Nanobody recognition of an Lrp/AsnC family regulator from Pedobacter duraquae

The target is a leucine-responsive transcriptional regulator of the Lrp/AsnC family from the bacterium Pedobacter duraquae; the chain shown may be one domain of it. Proteins of this family bind DNA and control transcription, often in response to amino acids. The binder is a nanobody, a single antibody domain that reaches its target mainly through three loops, CDR1, CDR2 and CDR3. The structures and the changes in binding described here were all predicted by computer, and none was tested in the lab. Both chains are numbered sequentially from their first residue.

Target sequence: MITQSESTMSKKQEKLDQTDIDILNILQEDGSKTQKEIAGILRRPISGIYDRLKKLERLCGIDRYHIKLDRTKFQKSFDVQILVRLKNNDAGAISSFKTMIQDLPSIYECCRMSGSWDFVLKGNFKYVGELRQLIEHDFEKCPLIKRTAQLIILDKVEFSRPVSLDDIDGIGQDTNNFGPAYTRFYKPLTAN

Starting nanobody: EVQLQASGGGLVQAGGSLRLSCAASGSIRSFNILAWYRQSPGKERELVAKSLNDYLEYADSVKGRFTISNDAAKNTVDLQMNSLKPEDTAVYYCNAYRFRSSRSGGPSYDVWGQGTQVTVSS

Predicted starting complex, target first:
């Protein structure tokens, strides 16, 4: 009885119920909501919301929070997509490239690509001289890079799409099952 | 300001070996790329060997014969040259390059050492 009760509690603690899902949806819409605000929205005691938030942070991979700044309040800048082809595609070259780009000040995103290009980077630059320094000097010195192409981003259509919570078992699953319908519904959320 | 000092050059017969060493006045770990170049009279400077962390690149003419390495404890960048040929005769220069740092925001930094003469007789 005690052993069976303990096992049941463990399995129950690993499941998300509807209140947990409602909390996640509130936070996906506005991550600044306080525990008090969430409790008010759901008409539940604050202590219950606190306990659930601790569970959700552990189980659902909430690893950090970010603010989003309005760039128009700051210095003018522009975004660039940089396509990169490496000289070699072995694991050592790929690992070294990933390490290198993480230290570059203007680069904020790196995607490994299929096809003719090995990586797509996104960077933000204050003026053309910064971009030229990266391409013509830093990348020119780099032994990994065969060639690059630069695409200045002229405009963005920004919108937010929350993670669908309709199928909890599917969250964080490996996408090696490439059925057309399945693939079409798992769009990356890192595109800005 | 970091300074690089290359040493270990000299005269050697074909088939011989030399080890070049480049000592830095500051930490070589602060640089992203460490390299050796060479220049023969009347020719442009050419790459011999380059490293970005553990990734190594060699000129085709020296592959299998030359090895670049570094020693953080000795604060040096070394070039082991084996099976030397008369065509390897040149002044050899070491180079260190640092990208702009995302953390410090300092500028990129490109430092060259004084050359050391290598002469390979037939």
């Amino acid at each position: 009885m005690i052993t069976q009760s303990e096992s049941t509690m463990s399995k129950k603690q690993e499941k998300l119920d509807q209140t947990d899902i409602d909390i996640l949806n509130i936070l996906q819409e506005d991550g600044s909501k306080t525990q008090k605000e969430i409790a008010g929205i759901l008409r539940r005691p604050i202590s219950g919301i606190y306990d659930r938030l601790k569970k959700l942070e552990r189980l659902c991979g909430i690893d950090r929070y970010h603010i989003k700044l309005d760039r128009t309040k700051f210095q003018k800048s522009f975004d660039v997509q940089i396509l990169v082809r490496l000289k070699n595609n072995d694991a050592g070259a790929i690992s070294s490239f990933k390490t290198m780009i993480q230290d570059l000040p203007s680069i904020y995103e790196c995607c490994r690509m299929s096809g003719s290009w090995d990586f797509v980077l996104k960077g933000n630059f204050k003026y053309v001289g910064e971009l030229r320094q990266l391409i013509e000097h830093d990348f020119e010195k780099c032994p990994l890079i065969k060639r690059t192409a630069q695409l200045i981003i002229l405009d963005k259509v920004e919108f937010s799409r929350p993670v669908s919570l309709d199928d909890i078992d599917g969250i964080g699953q490996d996408t090696n099952n490439f059925g057309p319908a399945y693939t079409r519904f798992y769009k990356p959320l890192t595109a800005n | 300001e970091v300074q690089l000092q290359a040493s270990g050059g000299g005269l050697v017969q074909a088939g011989g070996s030399l080890r070049l060493s480049c000592a830095a006045s500051g930490s070589i770990r602060s640089f992203n790329i460490l390299a050796w170049y060479r220049q023969s009279p009347g020719k442009e400077r050419e790459l011999v060997a380059k490293s970005l962390n553990d990734y190594l690149e060699y000129a085709d003419s020296v592959k299998g014969r030359f090895t670049i390495s570094n020693d953080a404890a000795k604060n040096t960048v070394d070039l082991q040259m084996n099976s030397l040929k008369p065509e390897d005769t040149a002044v050899y220069y070491c180079n260190a390059y640092r990208f702009r740092s995302s953390r410090s925001g300092g500028p990129s930094y490109d430092v060259w050492g004084q050359g050391t003469q290598v002469t390979v007789s037939s």

The site combines helix surfaces with neighboring loops. On one side, target residues Ala93, Met100, Pro143 and Leu144 offer a largely greasy surface, which the starting model covers with CDR2. On the other, target Gln133, Asp138 and Lys141 offer polar and charged groups, which CDR3 meets. Target Leu104 and Pro105 border the CDR3 side. In each step below, one edit was made to the parent, meaning the best design so far.

Step 1, Asn53 to Gly in CDR2, was neither favored nor disfavored by the calculation, and the parent was kept. Asn53 only grazed target Thr99, and Gly53 made no lasting contact. Probably little changed because there was little to lose.

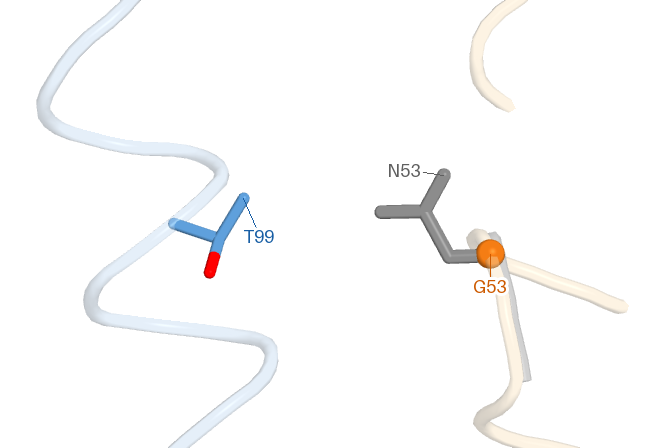
Asn53 to Gly, with the old side chain in gray, the new one in orange and target Thr99 in blue. Dashes in these pictures mark polar contacts in a single prediction; some don't hold up in repeat predictions, and the text doesn't count them.

Step 2 was Tyr97 to Phe in CDR3. It was strongly disfavored by the calculation and not carried forward. Tyr97 had hydrogen bonds to target Gln133 and Asp138 and lay against Asp138 and Lys141. Phe97 kept the ring against Asp138 and Lys141 and also reached His137, but without a hydroxyl it could make neither hydrogen bond. That loss is the likely reason, though Ser108 of the binder also lost its bond to Gln133.

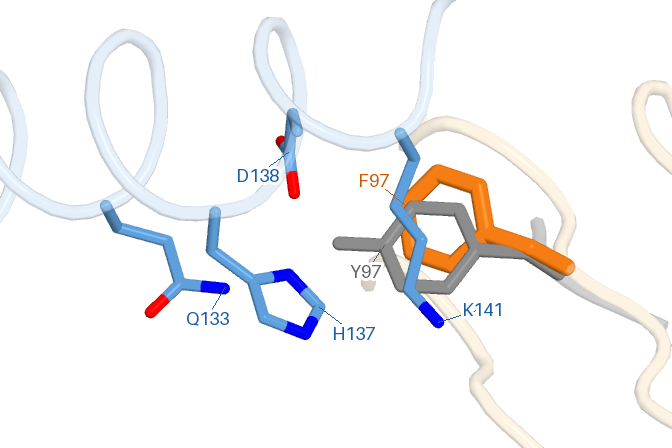
Tyr97 to Phe, shown with target Gln133, His137, Asp138 and Lys141.

Step 3 placed Lys at the same position, Tyr97 to Lys, and was strongly disfavored by the calculation; the parent stood. The model could not settle on a placement for this variant, so its contacts cannot be read. Lys has no aromatic ring to replace the one lying against Asp138 and Lys141, which may be part of the cause.

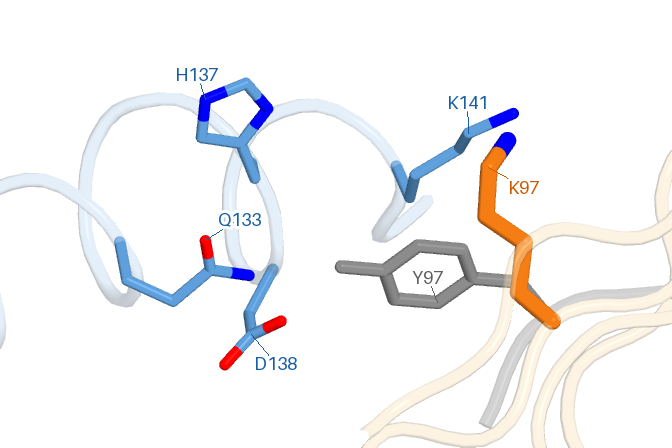
Tyr97 to Lys, laid onto the earlier design's pose, with target Gln133, His137, Asp138 and Lys141.

Step 4, Tyr97 to Pro, was also strongly disfavored by the calculation, leaving the parent unchanged. Again no reliable placement emerged. Pro has neither the hydroxyl nor the aromatic ring of Tyr, so it presumably could not stand in for either role.

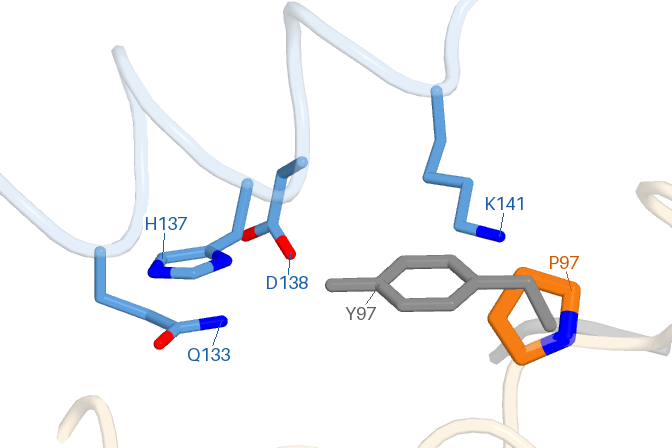
Tyr97 to Pro, laid onto the earlier design's pose, with target Gln133, His137, Asp138 and Lys141.

In step 5 the edit was Ile33 to Ala in CDR1, and the calculation strongly disfavored it, so it was dropped. Ile33 had rested against target Lys141. The Ala33 variant was not placed with confidence, but Ala is much smaller, and lost bulk beside Lys141 is a reasonable inference.

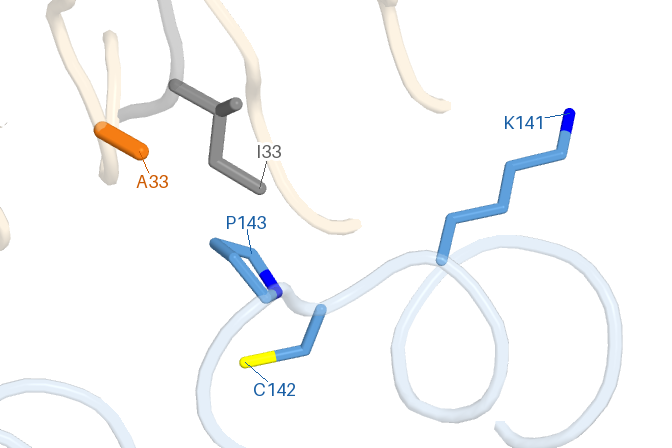
Ile33 to Ala, shown with target Lys141, Cys142 and Pro143.

Step 6, Arg100 to His in CDR3, was favored by the calculation and became the new parent. Arg100 had lain against target Pro105 and formed a salt bridge with Glu130. His100 gave up both; its side chain instead hydrogen-bonded to Gln133 and Asp138, and its backbone also bonded to Asp138. The neighboring Ser101 gained contact with Leu134 and a backbone bond to Asp138. The new polar contacts seem to have been worth more than the salt bridge.

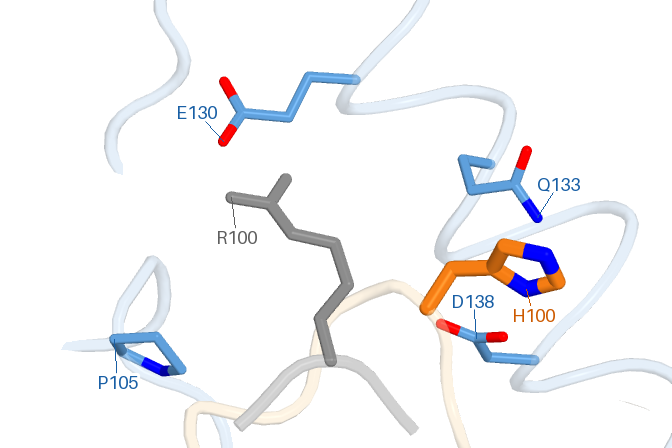
Arg100 to His, shown with target Pro105, Glu130, Gln133 and Asp138.

Step 7, Phe99 to His in CDR3, was disfavored by the calculation, so the parent remained. Phe99 had sat against target Met100 and Asp138. His99 hydrogen-bonded to Asp103 and touched Leu104 and Asp138, but no longer covered Met100. A more polar ring is probably a poorer partner for this greasy part of the site.

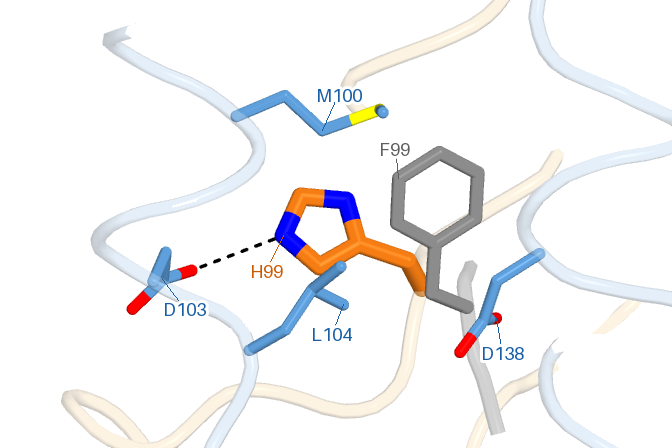
Phe99 to His, shown with target Met100, Asp103, Leu104 and Asp138.

Step 8 returned to CDR2 with Asn53 to Leu. The edit was favored by the calculation and was carried forward. Asn53 had made only glancing contact with target Ser96, Thr99 and Met100, whereas Leu53 rested firmly on all three. The likely gain is greasy surface buried where the polar side chain had done little.

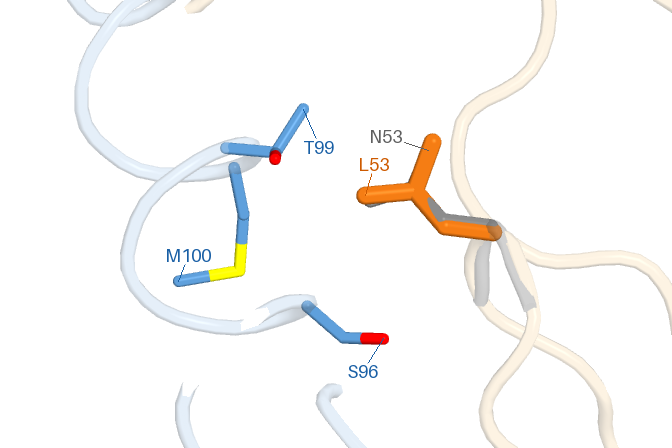
Asn53 to Leu, shown with target Ser96, Thr99 and Met100.

Step 9, Arg98 to Phe in CDR3, was strongly disfavored by the calculation, and the parent was retained. Both side chains merely brushed target Asp138, so the contacts do not explain so large a drop.

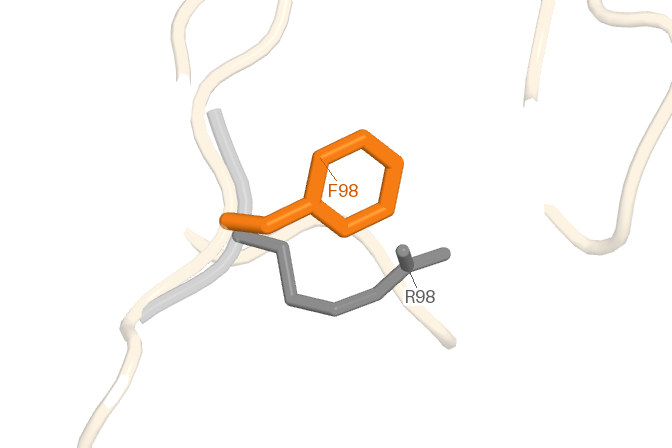
Arg98 to Phe, drawn without target residues because none lies close enough.

Step 10 reversed an earlier edit, His100 to Arg, now with Leu53 present. It was disfavored by the calculation and rejected. His100 had bonded to target Asp138 through both side chain and backbone and lay against Gln133. Arg100 recovered its salt bridge with Glu130 and its contact with Pro105, but those bonds to Asp138 were gone, as was Ser101's backbone bond to the same residue. This agrees with step 6: the hydrogen bonds at Asp138 appear to outweigh the salt bridge.

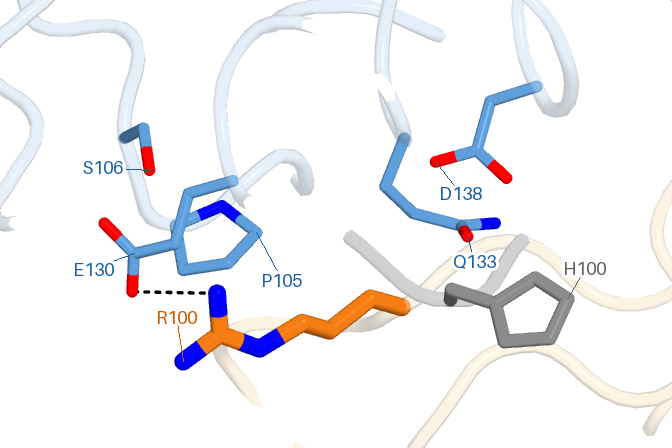
His100 to Arg, shown with target Pro105, Ser106, Glu130, Gln133 and Asp138.

Step 11, Asp110 to Phe in CDR3, was strongly disfavored by the calculation and went no further. Asp110 had formed a salt bridge with target Lys141; Phe110 made no lasting contact. Nearby, Lys50 lost its hydrogen bond to the backbone of Lys141. Removing the negative charge that paired with Lys141 is the simplest explanation.

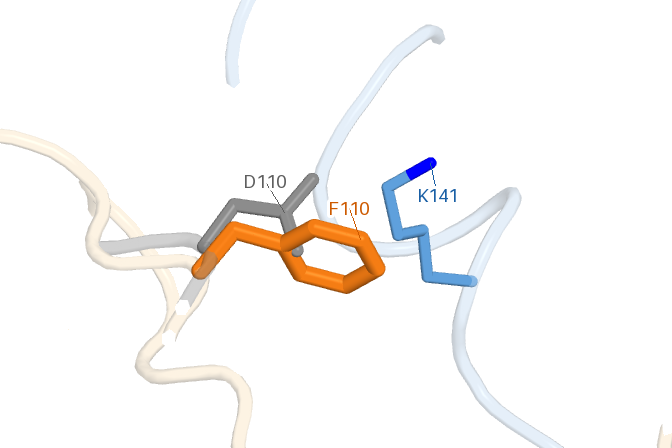
Asp110 to Phe, shown with target Lys141.

Step 12, Tyr97 to Trp, was strongly disfavored by the calculation, and the parent stayed in place. Tyr97 had a hydrogen bond to target Asp138 and lay against Asp138 and Lys141. Trp97 covered His137 and Lys141 but lost the bond, and Asp110 lost its salt bridge with Lys141. As with Phe, an aromatic ring alone seems not to be enough.

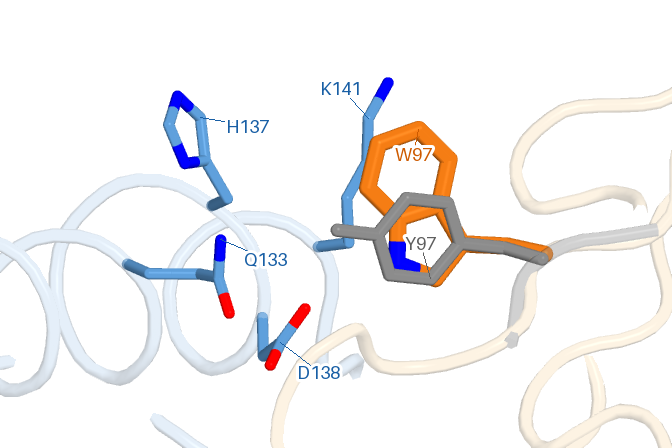
Tyr97 to Trp in the parent carrying Ser101, shown with target Gln133, His137, Asp138 and Lys141.

Step 13, Ser101 to Asn in CDR3, was favored by the calculation and became the parent. Ser101 had touched target Leu134 and bonded to Asp138 through side chain and backbone. Asn101 kept the backbone bond and the Leu134 contact, while its longer side chain reached Leu104 and Pro105 and hydrogen-bonded to both the side chain and the backbone of Ser106. That extra reach probably outweighed the loss of the binder's Arg103 salt bridge with target Asp103.

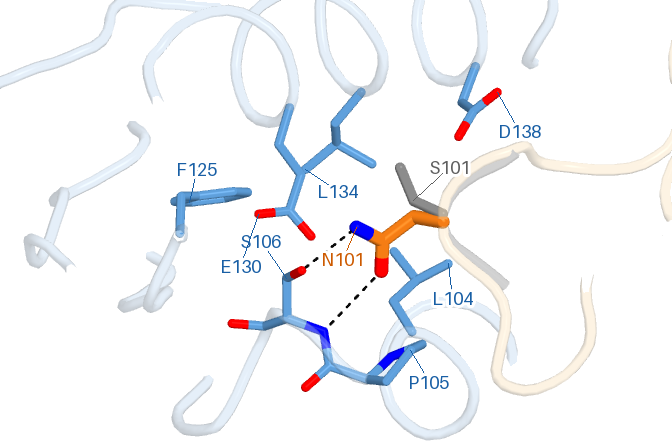
Ser101 to Asn, shown with target Leu104, Pro105, Ser106, Phe125, Glu130, Leu134 and Asp138.

Step 14, Ser102 to Tyr in CDR3, was disfavored by the calculation and not kept. Ser102 had scarcely met target Pro105, while Tyr102 lay against Asp103 and Leu104. In exchange, His100 lost its side-chain bond to Asp138, and Asn101 lost its contact with Leu104 and its bond to the Ser106 backbone. The bulky ring may have disturbed its neighbors.

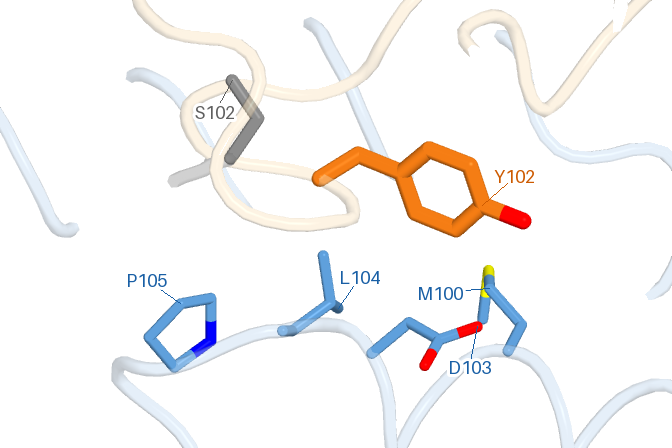
Ser102 to Tyr, shown with target Met100, Asp103, Leu104 and Pro105.

Step 15 repeated Tyr97 to Trp, this time with Asn101 in the parent. It was again disfavored by the calculation, though less severely, and was discarded. The bond to target Asp138 and the salt bridge between Asp110 and Lys141 disappeared as before. The missing hydroxyl remains the likeliest reason.

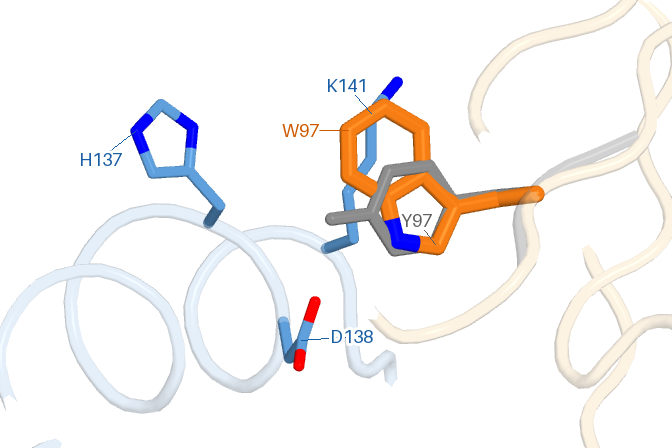
Tyr97 to Trp in the parent carrying Asn101, shown with target His137, Asp138 and Lys141.

Step 16, Phe99 to Val, was strongly disfavored by the calculation, so the parent held. Val99 still touched target Met100, Leu104 and Asp138, as Phe99 had, and added Asp103. However, Leu53 lost Met100, and Asn101 lost Leu104 and the Ser106 backbone. A smaller side chain without a ring probably fills this space less well.

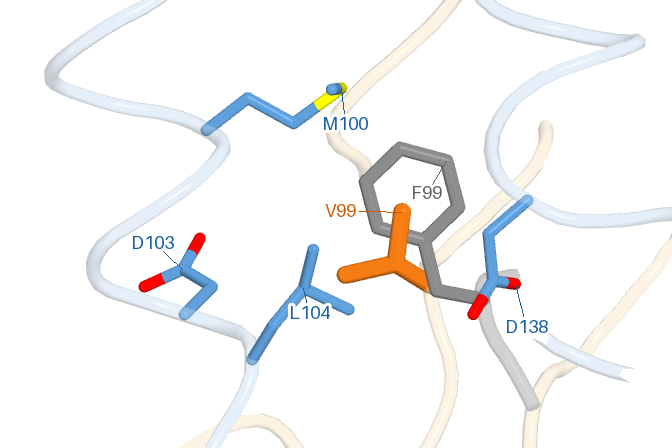
Phe99 to Val, shown with target Met100, Asp103, Leu104 and Asp138.

Step 17, Phe99 to Tyr, was strongly disfavored by the calculation and left out. Tyr99 touched the same target residues as Phe99, namely Met100, Leu104 and Asp138, and the only listed loss was Leu52's contact with Met100. The contacts explain little here; the added hydroxyl may sit poorly in greasy surroundings.

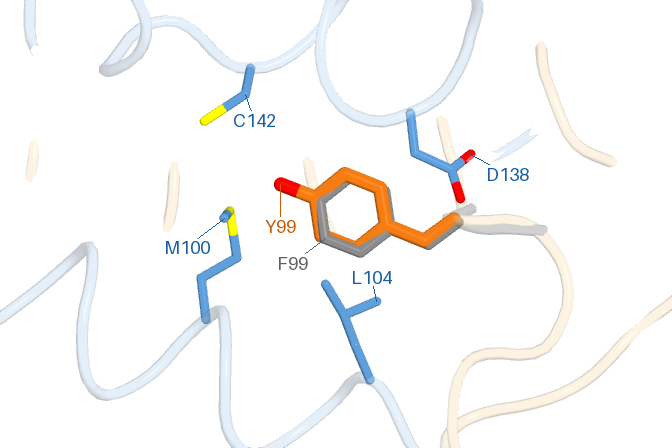
Phe99 to Tyr, shown with target Met100, Leu104, Asp138 and Cys142.

Step 18, Leu53 to Ser, was disfavored by the calculation, and the parent was unchanged. Leu53 had covered target Ser96, Thr99 and Met100; Ser53 held on to none of them. A small polar side chain probably cannot replace the greasy cover.

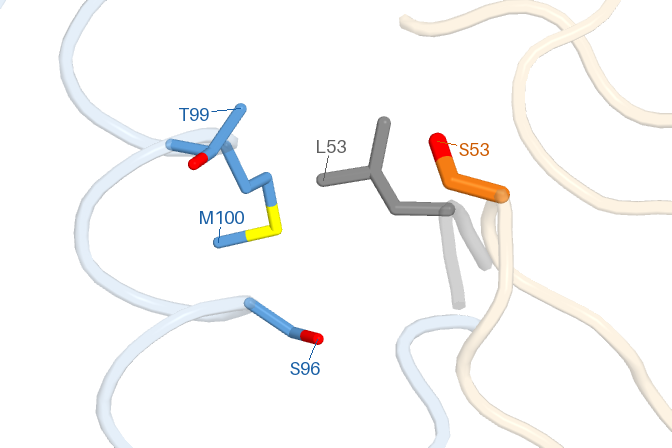
Leu53 to Ser, shown with target Ser96, Thr99 and Met100.

The best design overall was therefore the parent from step 13, carrying Asn53 to Leu, Arg100 to His and Ser101 to Asn. Together these edits were strongly favored by the calculation over the starting nanobody.

Best design: EVQLQASGGGLVQAGGSLRLSCAASGSIRSFNILAWYRQSPGKERELVAKSLLDYLEYADSVKGRFTISNDAAKNTVDLQMNSLKPEDTAVYYCNAYRFHNSRSGGPSYDVWGQGTQVTVSS

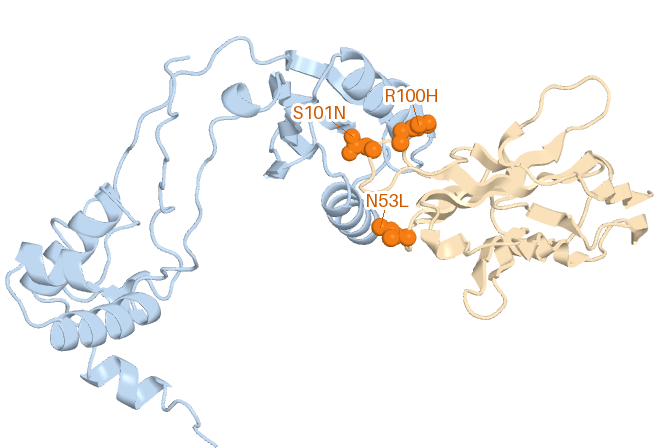
The whole complex, with the target in pale blue, the nanobody in pale orange and the side chains that differ from the start as orange spheres.

For this target, the predictions favor a binder that joins greasy cover to well-placed polar contacts. Position 97 favors Tyr, whose ring lies against target Asp138 and Lys141 while its hydroxyl allows hydrogen bonding; Phe, Trp, Lys and Pro all fared worse. Position 99 favors Phe near Met100 and Leu104, over the more polar His and Tyr and the smaller Val. Position 53 favors Leu over Ser on Ser96, Thr99 and Met100, while Asn and Gly there were about equal.

Position 100 favors His, which bonds to Asp138, over Arg, which pairs with Glu130. At position 101, Asn was preferred to Ser, probably for its reach to Ser106. Single trials also favor keeping bulk at Ile33, a negative charge at Asp110 opposite Lys141, a small residue at Ser102, and Arg98, for reasons the contacts do not show. Lys50, Leu52, Tyr55 and Glu57 also contact the target in the model, but were never varied, so their importance is untested. What to avoid, on these predictions, is trading away the hydrogen bonds at Asp138 or the charge pairing at Lys141, or assuming that a new contact will repay those lost around it.